# Designing a minibinder for a Shewanella fimbrial protein

Target, a fimbrial protein from Shewanella: MMKLTKLSLICLTVASTGLIPLTSYAAPNDITFIGEVNANTCAVDINGDAVSPVVLLPTVSEVDLSAVGSEAGVTEFSININGCDGTSFTAGILFNSGLTDGAGNLSNTGTAGNVSVALTKDAGANFDFTSGSHEDTSAFVITAPDDSGSEVYQAKYRSEAGGATAGTVIATVNYAITYY

Starting binder: QNKDYKVEELGLKMPVDYKEEDIERYYVSNDDKLIAIKYEGMLYVFSLETKKLIEIAESGQIVGYISN

Nothing here has been tested in a lab: all structures and effects on binding are model predictions.

## 1. L34F

Problem: The starting binder is the first reference. Its L34, on strand 2, rests against target L56. What does L34F do?

Solution: Predicted affinity decreases sharply. The variant has no reliable pose, so the cause is uncertain, though the ring may be too bulky.

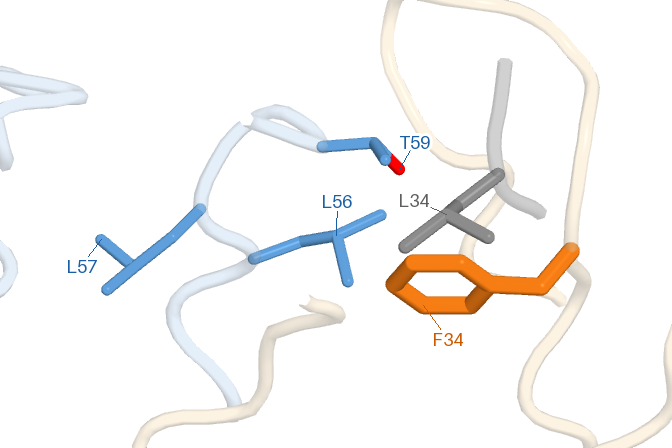
L34F near target L56, L57 and T59, with the old side chain gray, the new one orange and target residues blue. These views use one predicted model apiece and draw its polar contacts as dashes; only those that persist from model to model count as bonds in the text.

## 2. E55L

Problem: Binder E55, on strand 4, lies against target T168. How does E55L compare?

Solution: It outperforms in silico and becomes the reference. Leucine keeps the same partner and probably suits the threonine's methyl group better than a carboxylate does.

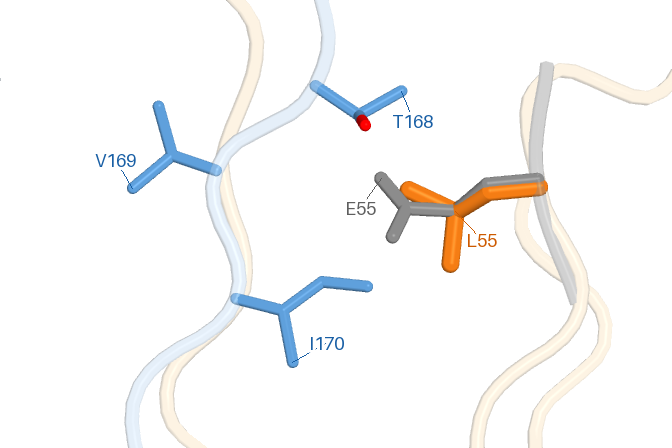
E55L with target T168, V169 and I170.

## 3. Y27L, Q61Y, I62M

Problem: Binder Y27, on strand 1, hydrogen-bonds to target D49 and touches V54. On strand 5, Q61 hydrogen-bonds to target T172, and I62 nestles among target V55, L57, V117 and A171. What follows from Y27L, Q61Y and I62M?

Solution: The modelled interaction gets much weaker. Both side-chain hydrogen bonds vanish, and methionine leaves target L57 and V117 for L106, T172 and V173. Any of these changes could contribute.

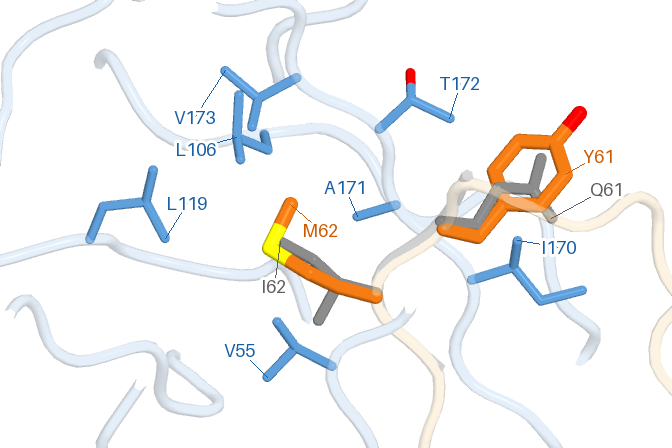
I62M and Q61Y with target V55, L106, I170, T172 and V173.

## 4. D31G, L34F, A57L

Problem: Binder loop residue D31 touches target P58 and hydrogen-bonds to the T59 backbone. Binder L34 meets target L56, and A57 grazes target I170. How do D31G, L34F and A57L fare?

Solution: Computed binding drops steeply. Leucine reaches target I170, but glycine holds no contact and phenylalanine shifts to T59. L34F is a suspect, given its showing alone.

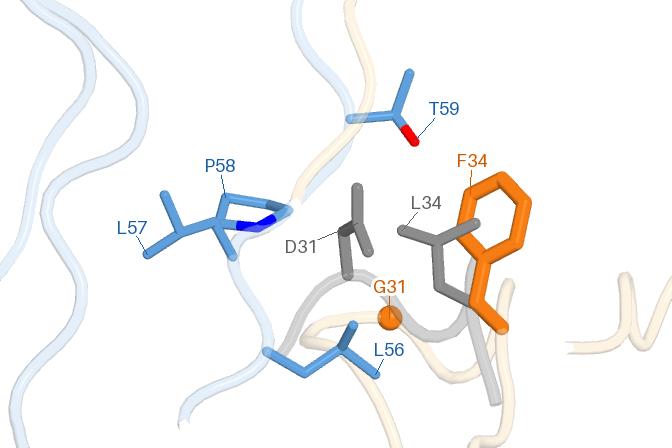
L34F and D31G with target L56, P58 and T59.

## 5. K38Y

Problem: Binder K38, on strand 2, forms a salt bridge with target D49 and hydrogen-bonds to the V51 and S52 backbone. What about K38Y?

Solution: The mutation is predicted to weaken binding. Tyrosine leans on those loop residues but loses the polar bonds, suggesting that positive charge matters here.

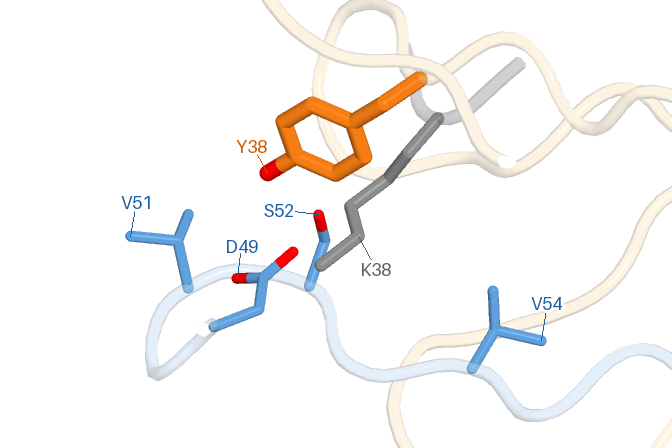
K38Y with target D49, V51 and S52.

## 6. V63L

Problem: Binder V63, on strand 5, pairs its backbone with target V55 and L57 and touches L56. What does V63L change?

Solution: Predicted affinity decreases. Leucine keeps these contacts and adds target I170, but binder R25 loses its salt bridge to target D49. The strand may prefer a β-branched side chain.

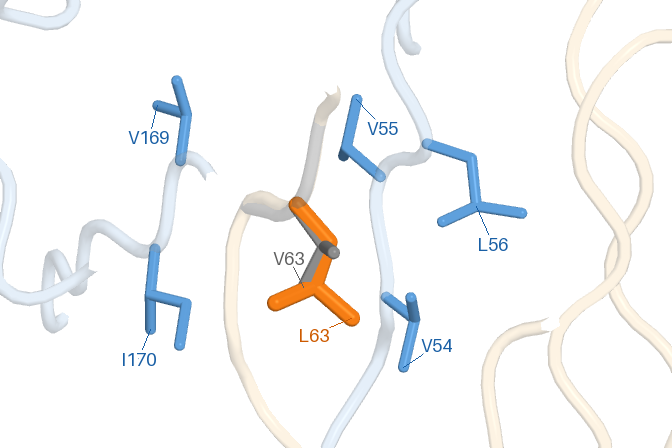
V63L with target V55, L56 and I170.

## 7. L55R, N68F

Problem: Binder L55 sits on target T168, while terminal N68 brushes target S61, E62 and A166. How do L55R and N68F perform?

Solution: The variant underperforms in silico. Arginine hydrogen-bonds to target T168 and reaches I170, and phenylalanine meets A166. Binder Q61 loses its backbone bond to target P53, but the contacts offer no clear explanation.

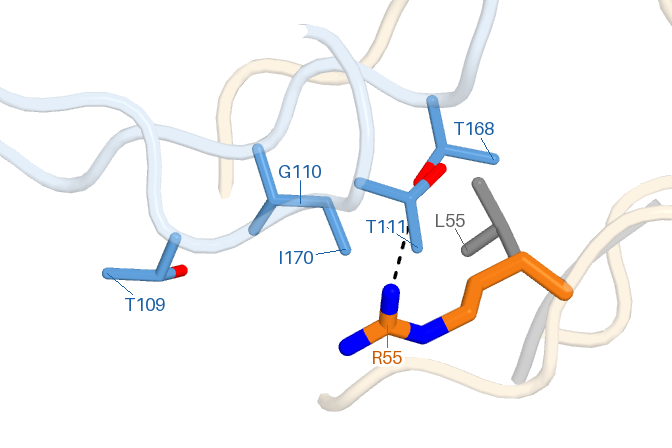
L55R with target T168 and I170.

## 8. V63E, Y65F

Problem: Binder V63 touches target L56. Along the same strand, Y65 lies against target T59, G167 and T168, its backbone bonding to V60 and Y157. What happens with V63E and Y65F?

Solution: Computed binding goes far down, and no dependable pose emerges. A charge in nonpolar surroundings is a plausible cause, but the lost hydroxyl may also matter.

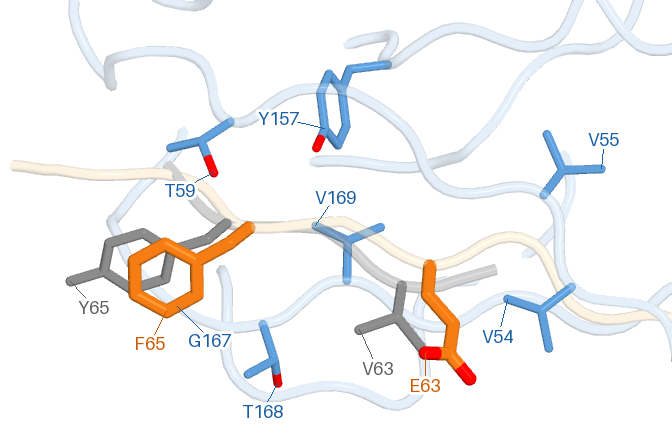
Y65F and V63E with target V55, T59, Y157 and T168.

## 9. I62Y, G64W

Problem: Binder I62 fills the hydrophobic site around target L57 and V117, and G64 pairs with the backbone of target V169. What is the effect of I62Y and G64W?

Solution: They are predicted to weaken binding greatly. Tyrosine touches only target V173, and tryptophan finds no lasting partner. Both positions lose their backbone bonds, probably because the rings crowd the strand out.

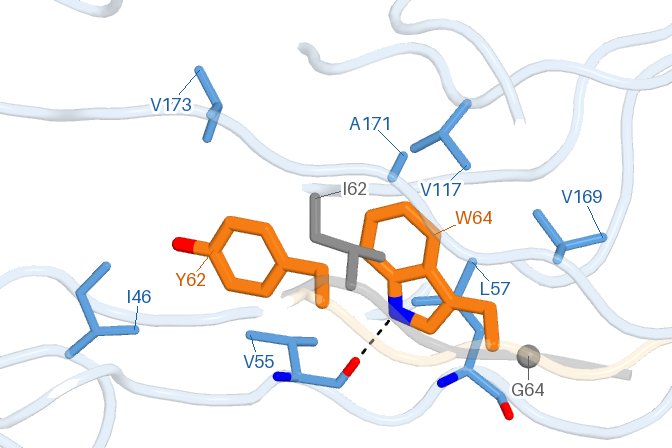
I62Y and G64W with target L57, V117, V169 and V173.

## 10. N30P, I37V

Problem: Binder loop residue N30 skims target T75, and I37, on strand 2, has no stable target contact. What comes of N30P and I37V?

Solution: Predicted affinity increases, making this the reference. Proline settles against target P58 and T75 and may stiffen the loop. Valine stays off the interface, but its contribution cannot be separated.

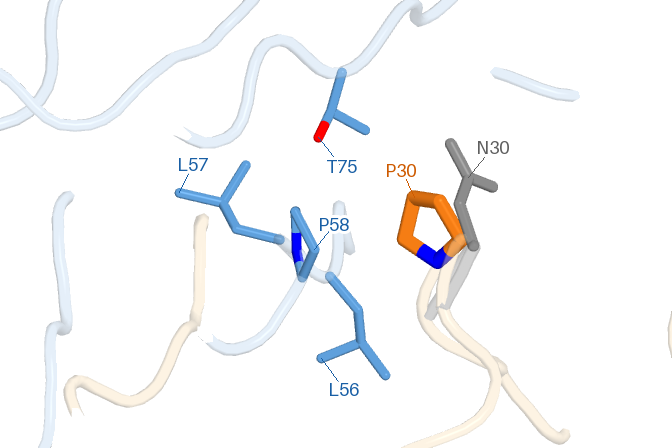
N30P with target P58 and T75.

## 11. I66F

Problem: Binder I66, at the end of strand 5, sits among target E62, A112, Y157, A166 and V169. How does I66F fare?

Solution: The modelled interaction gets weaker. The ring gains neighbours, including target L65 and V115, but leaves Y157, and binder Y65 loses its backbone bond to target V60. The extra bulk seems to disturb strand pairing.

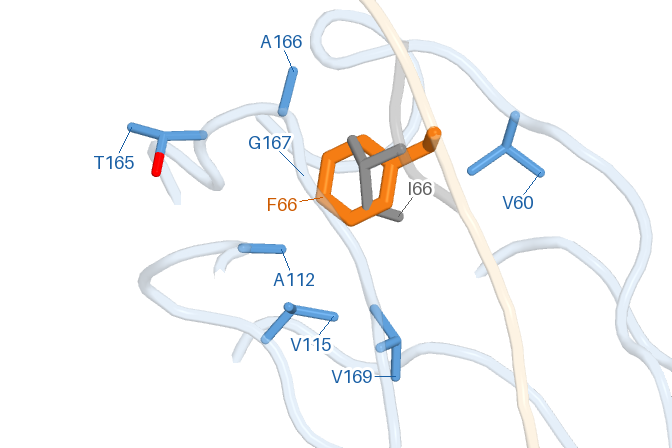
I66F with target V60, A112, V115 and V169.

## 12. R25K, A57I

Problem: Binder R25, on strand 1, forms a salt bridge with target D49 and hydrogen-bonds to the N47 backbone. Binder A57 hardly reaches target I170. What do R25K and A57I do?

Solution: Computed binding is about unchanged, and the reference stays. Lysine touches target D49 without those polar bonds, while isoleucine contacts I170. A loss and a gain may cancel.

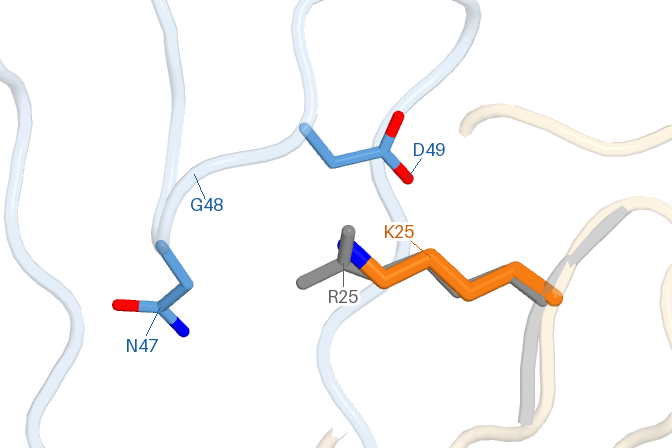
R25K with target N47, G48 and D49.

## 13. K33L, I62E

Problem: Binder loop residue K33 rests on target T59, and I62 occupies its hydrophobic site. How do K33L and I62E compare?

Solution: The pair underperforms in silico. Leucine only grazes target T59. Glutamate holds target A171 but gives up V55, L57 and V117, likely because a charge suits them poorly.

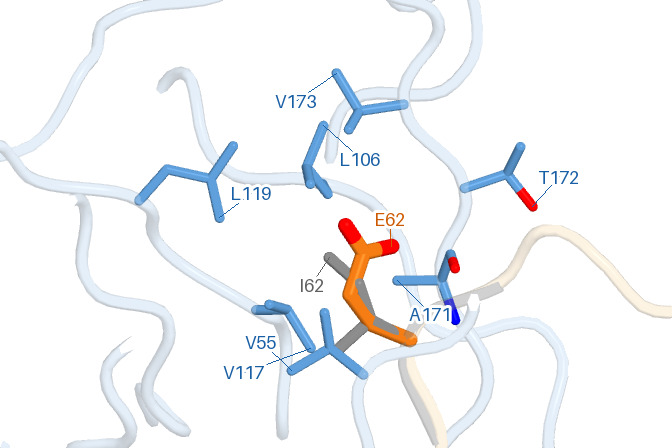
I62E with target V55, V117 and A171.

## 14. L55V, S59P, S67T

Problem: Binder L55 touches target T168 and I170. In the binder's loops, S59 hydrogen-bonds to the backbone of target S52, and S67 to that of target V60 and E62. What follows from L55V, S59P and S67T?

Solution: Computed binding goes up, and the variant becomes the reference. Valine retains target T168, threonine preserves serine's bonds, and binder G60 gains a backbone bond to target P53. Proline makes little contact but may shape the turn. No mutation can be credited alone.

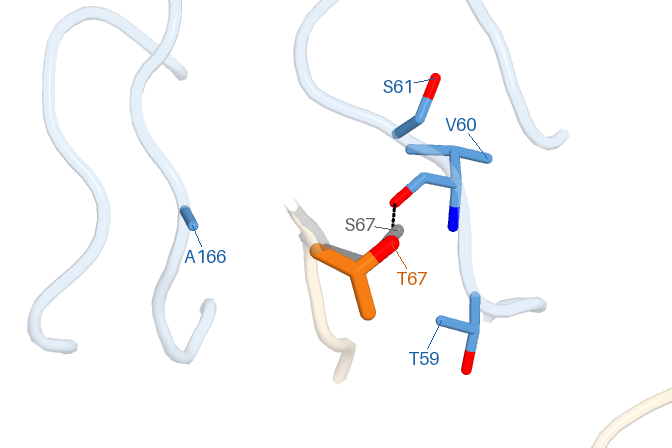
S67T with target V60, S61 and A166.

## 15. R25Y, G60K

Problem: Binder R25 holds target N47 and D49, and loop residue G60 makes backbone bonds to target S52 and P53. What about R25Y and G60K?

Solution: Predicted affinity decreases markedly. Tyrosine has no persistent contact, and lysine keeps only target P53. Binder K38 also loses its salt bridge, so leaving target D49 without a charged partner may be costly.

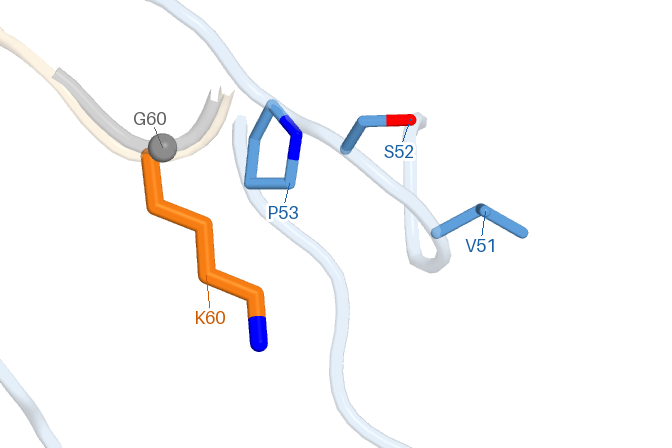
G60K with target V51, S52 and P53.

## 16. I62L, V63I

Problem: Binder I62 touches target L57, V117 and A171, and V63 touches target L56. How do I62L and V63I perform?

Solution: The modelled interaction is about as strong, so the reference stands. Leucine contacts target V55 and L57, isoleucine keeps L56, and their backbone bonds survive. Similar aliphatic shapes appear to be tolerated.

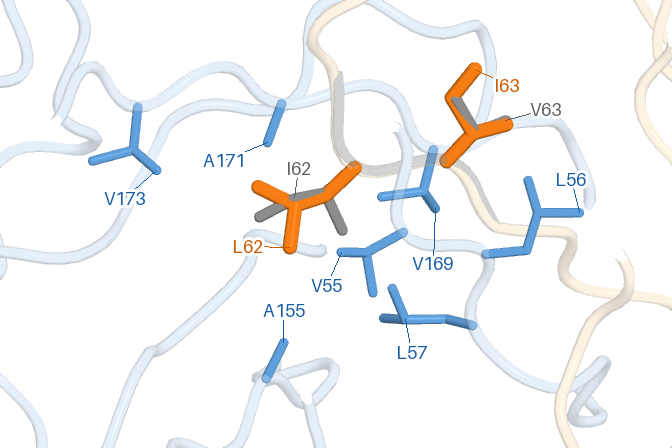
I62L and V63I with target V55, L56, L57 and A171.

## 17. G64N

Problem: Binder G64, midway along strand 5, hydrogen-bonds to the backbone of target V169. What does G64N do?

Solution: It is predicted to weaken binding severely. That bond disappears, as does the one between binder Q61 and target V55. There is probably no room for a side chain here.

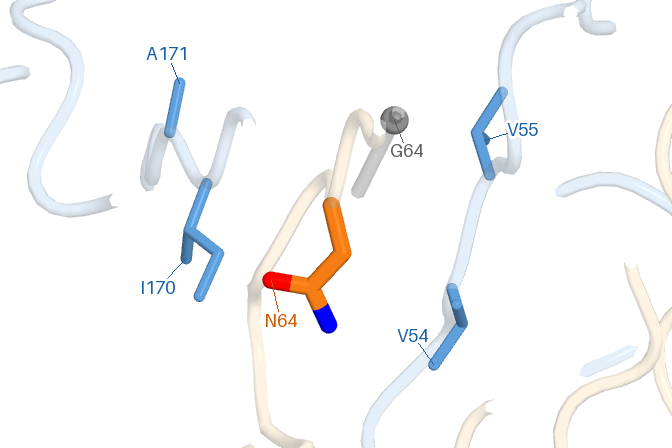
G64N with target V54, V55, I170 and A171, the old binder overlaid on the new pose.

## What the predictions favor

The best design is variant 14, carrying N30P, I37V, E55V, S59P and S67T. It far outperforms the starting binder in silico, with a confidently modelled interface.

Final binder: QNKDYKVEELGLKMPVDYKEEDIERYYVSPDDKLIAVKYEGMLYVFSLETKKLIVIAEPGQIVGYITN

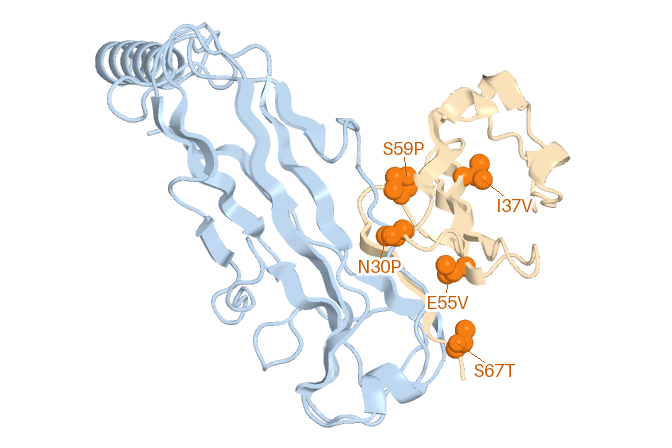
The final complex, with the target pale blue, the binder pale orange and side chains that differ from the start as orange spheres.

The predictions favor a binder strand, with its flanking residues spanning positions 60 to 67, that pairs with target S52 to E62 on one side and G167 to A171 on the other. Along it, they favor isoleucine or leucine at 62, valine or isoleucine at 63, glycine at 64 and isoleucine over phenylalanine at 66.

Around that strand, they favor binder R25, Y27 and K38 as polar partners for target D49, and an aliphatic residue at binder position 55 against target T168. Prolines at binder positions 30 and 59 also feature, though neither is tested alone.

The changes to avoid appear to be an aromatic ring at binder positions 34, 62 or 66, a side chain at 64, negative charge at 62 or 63, and loss of the positive charges facing target D49. Extra contacts do not seem to repay broken backbone pairing.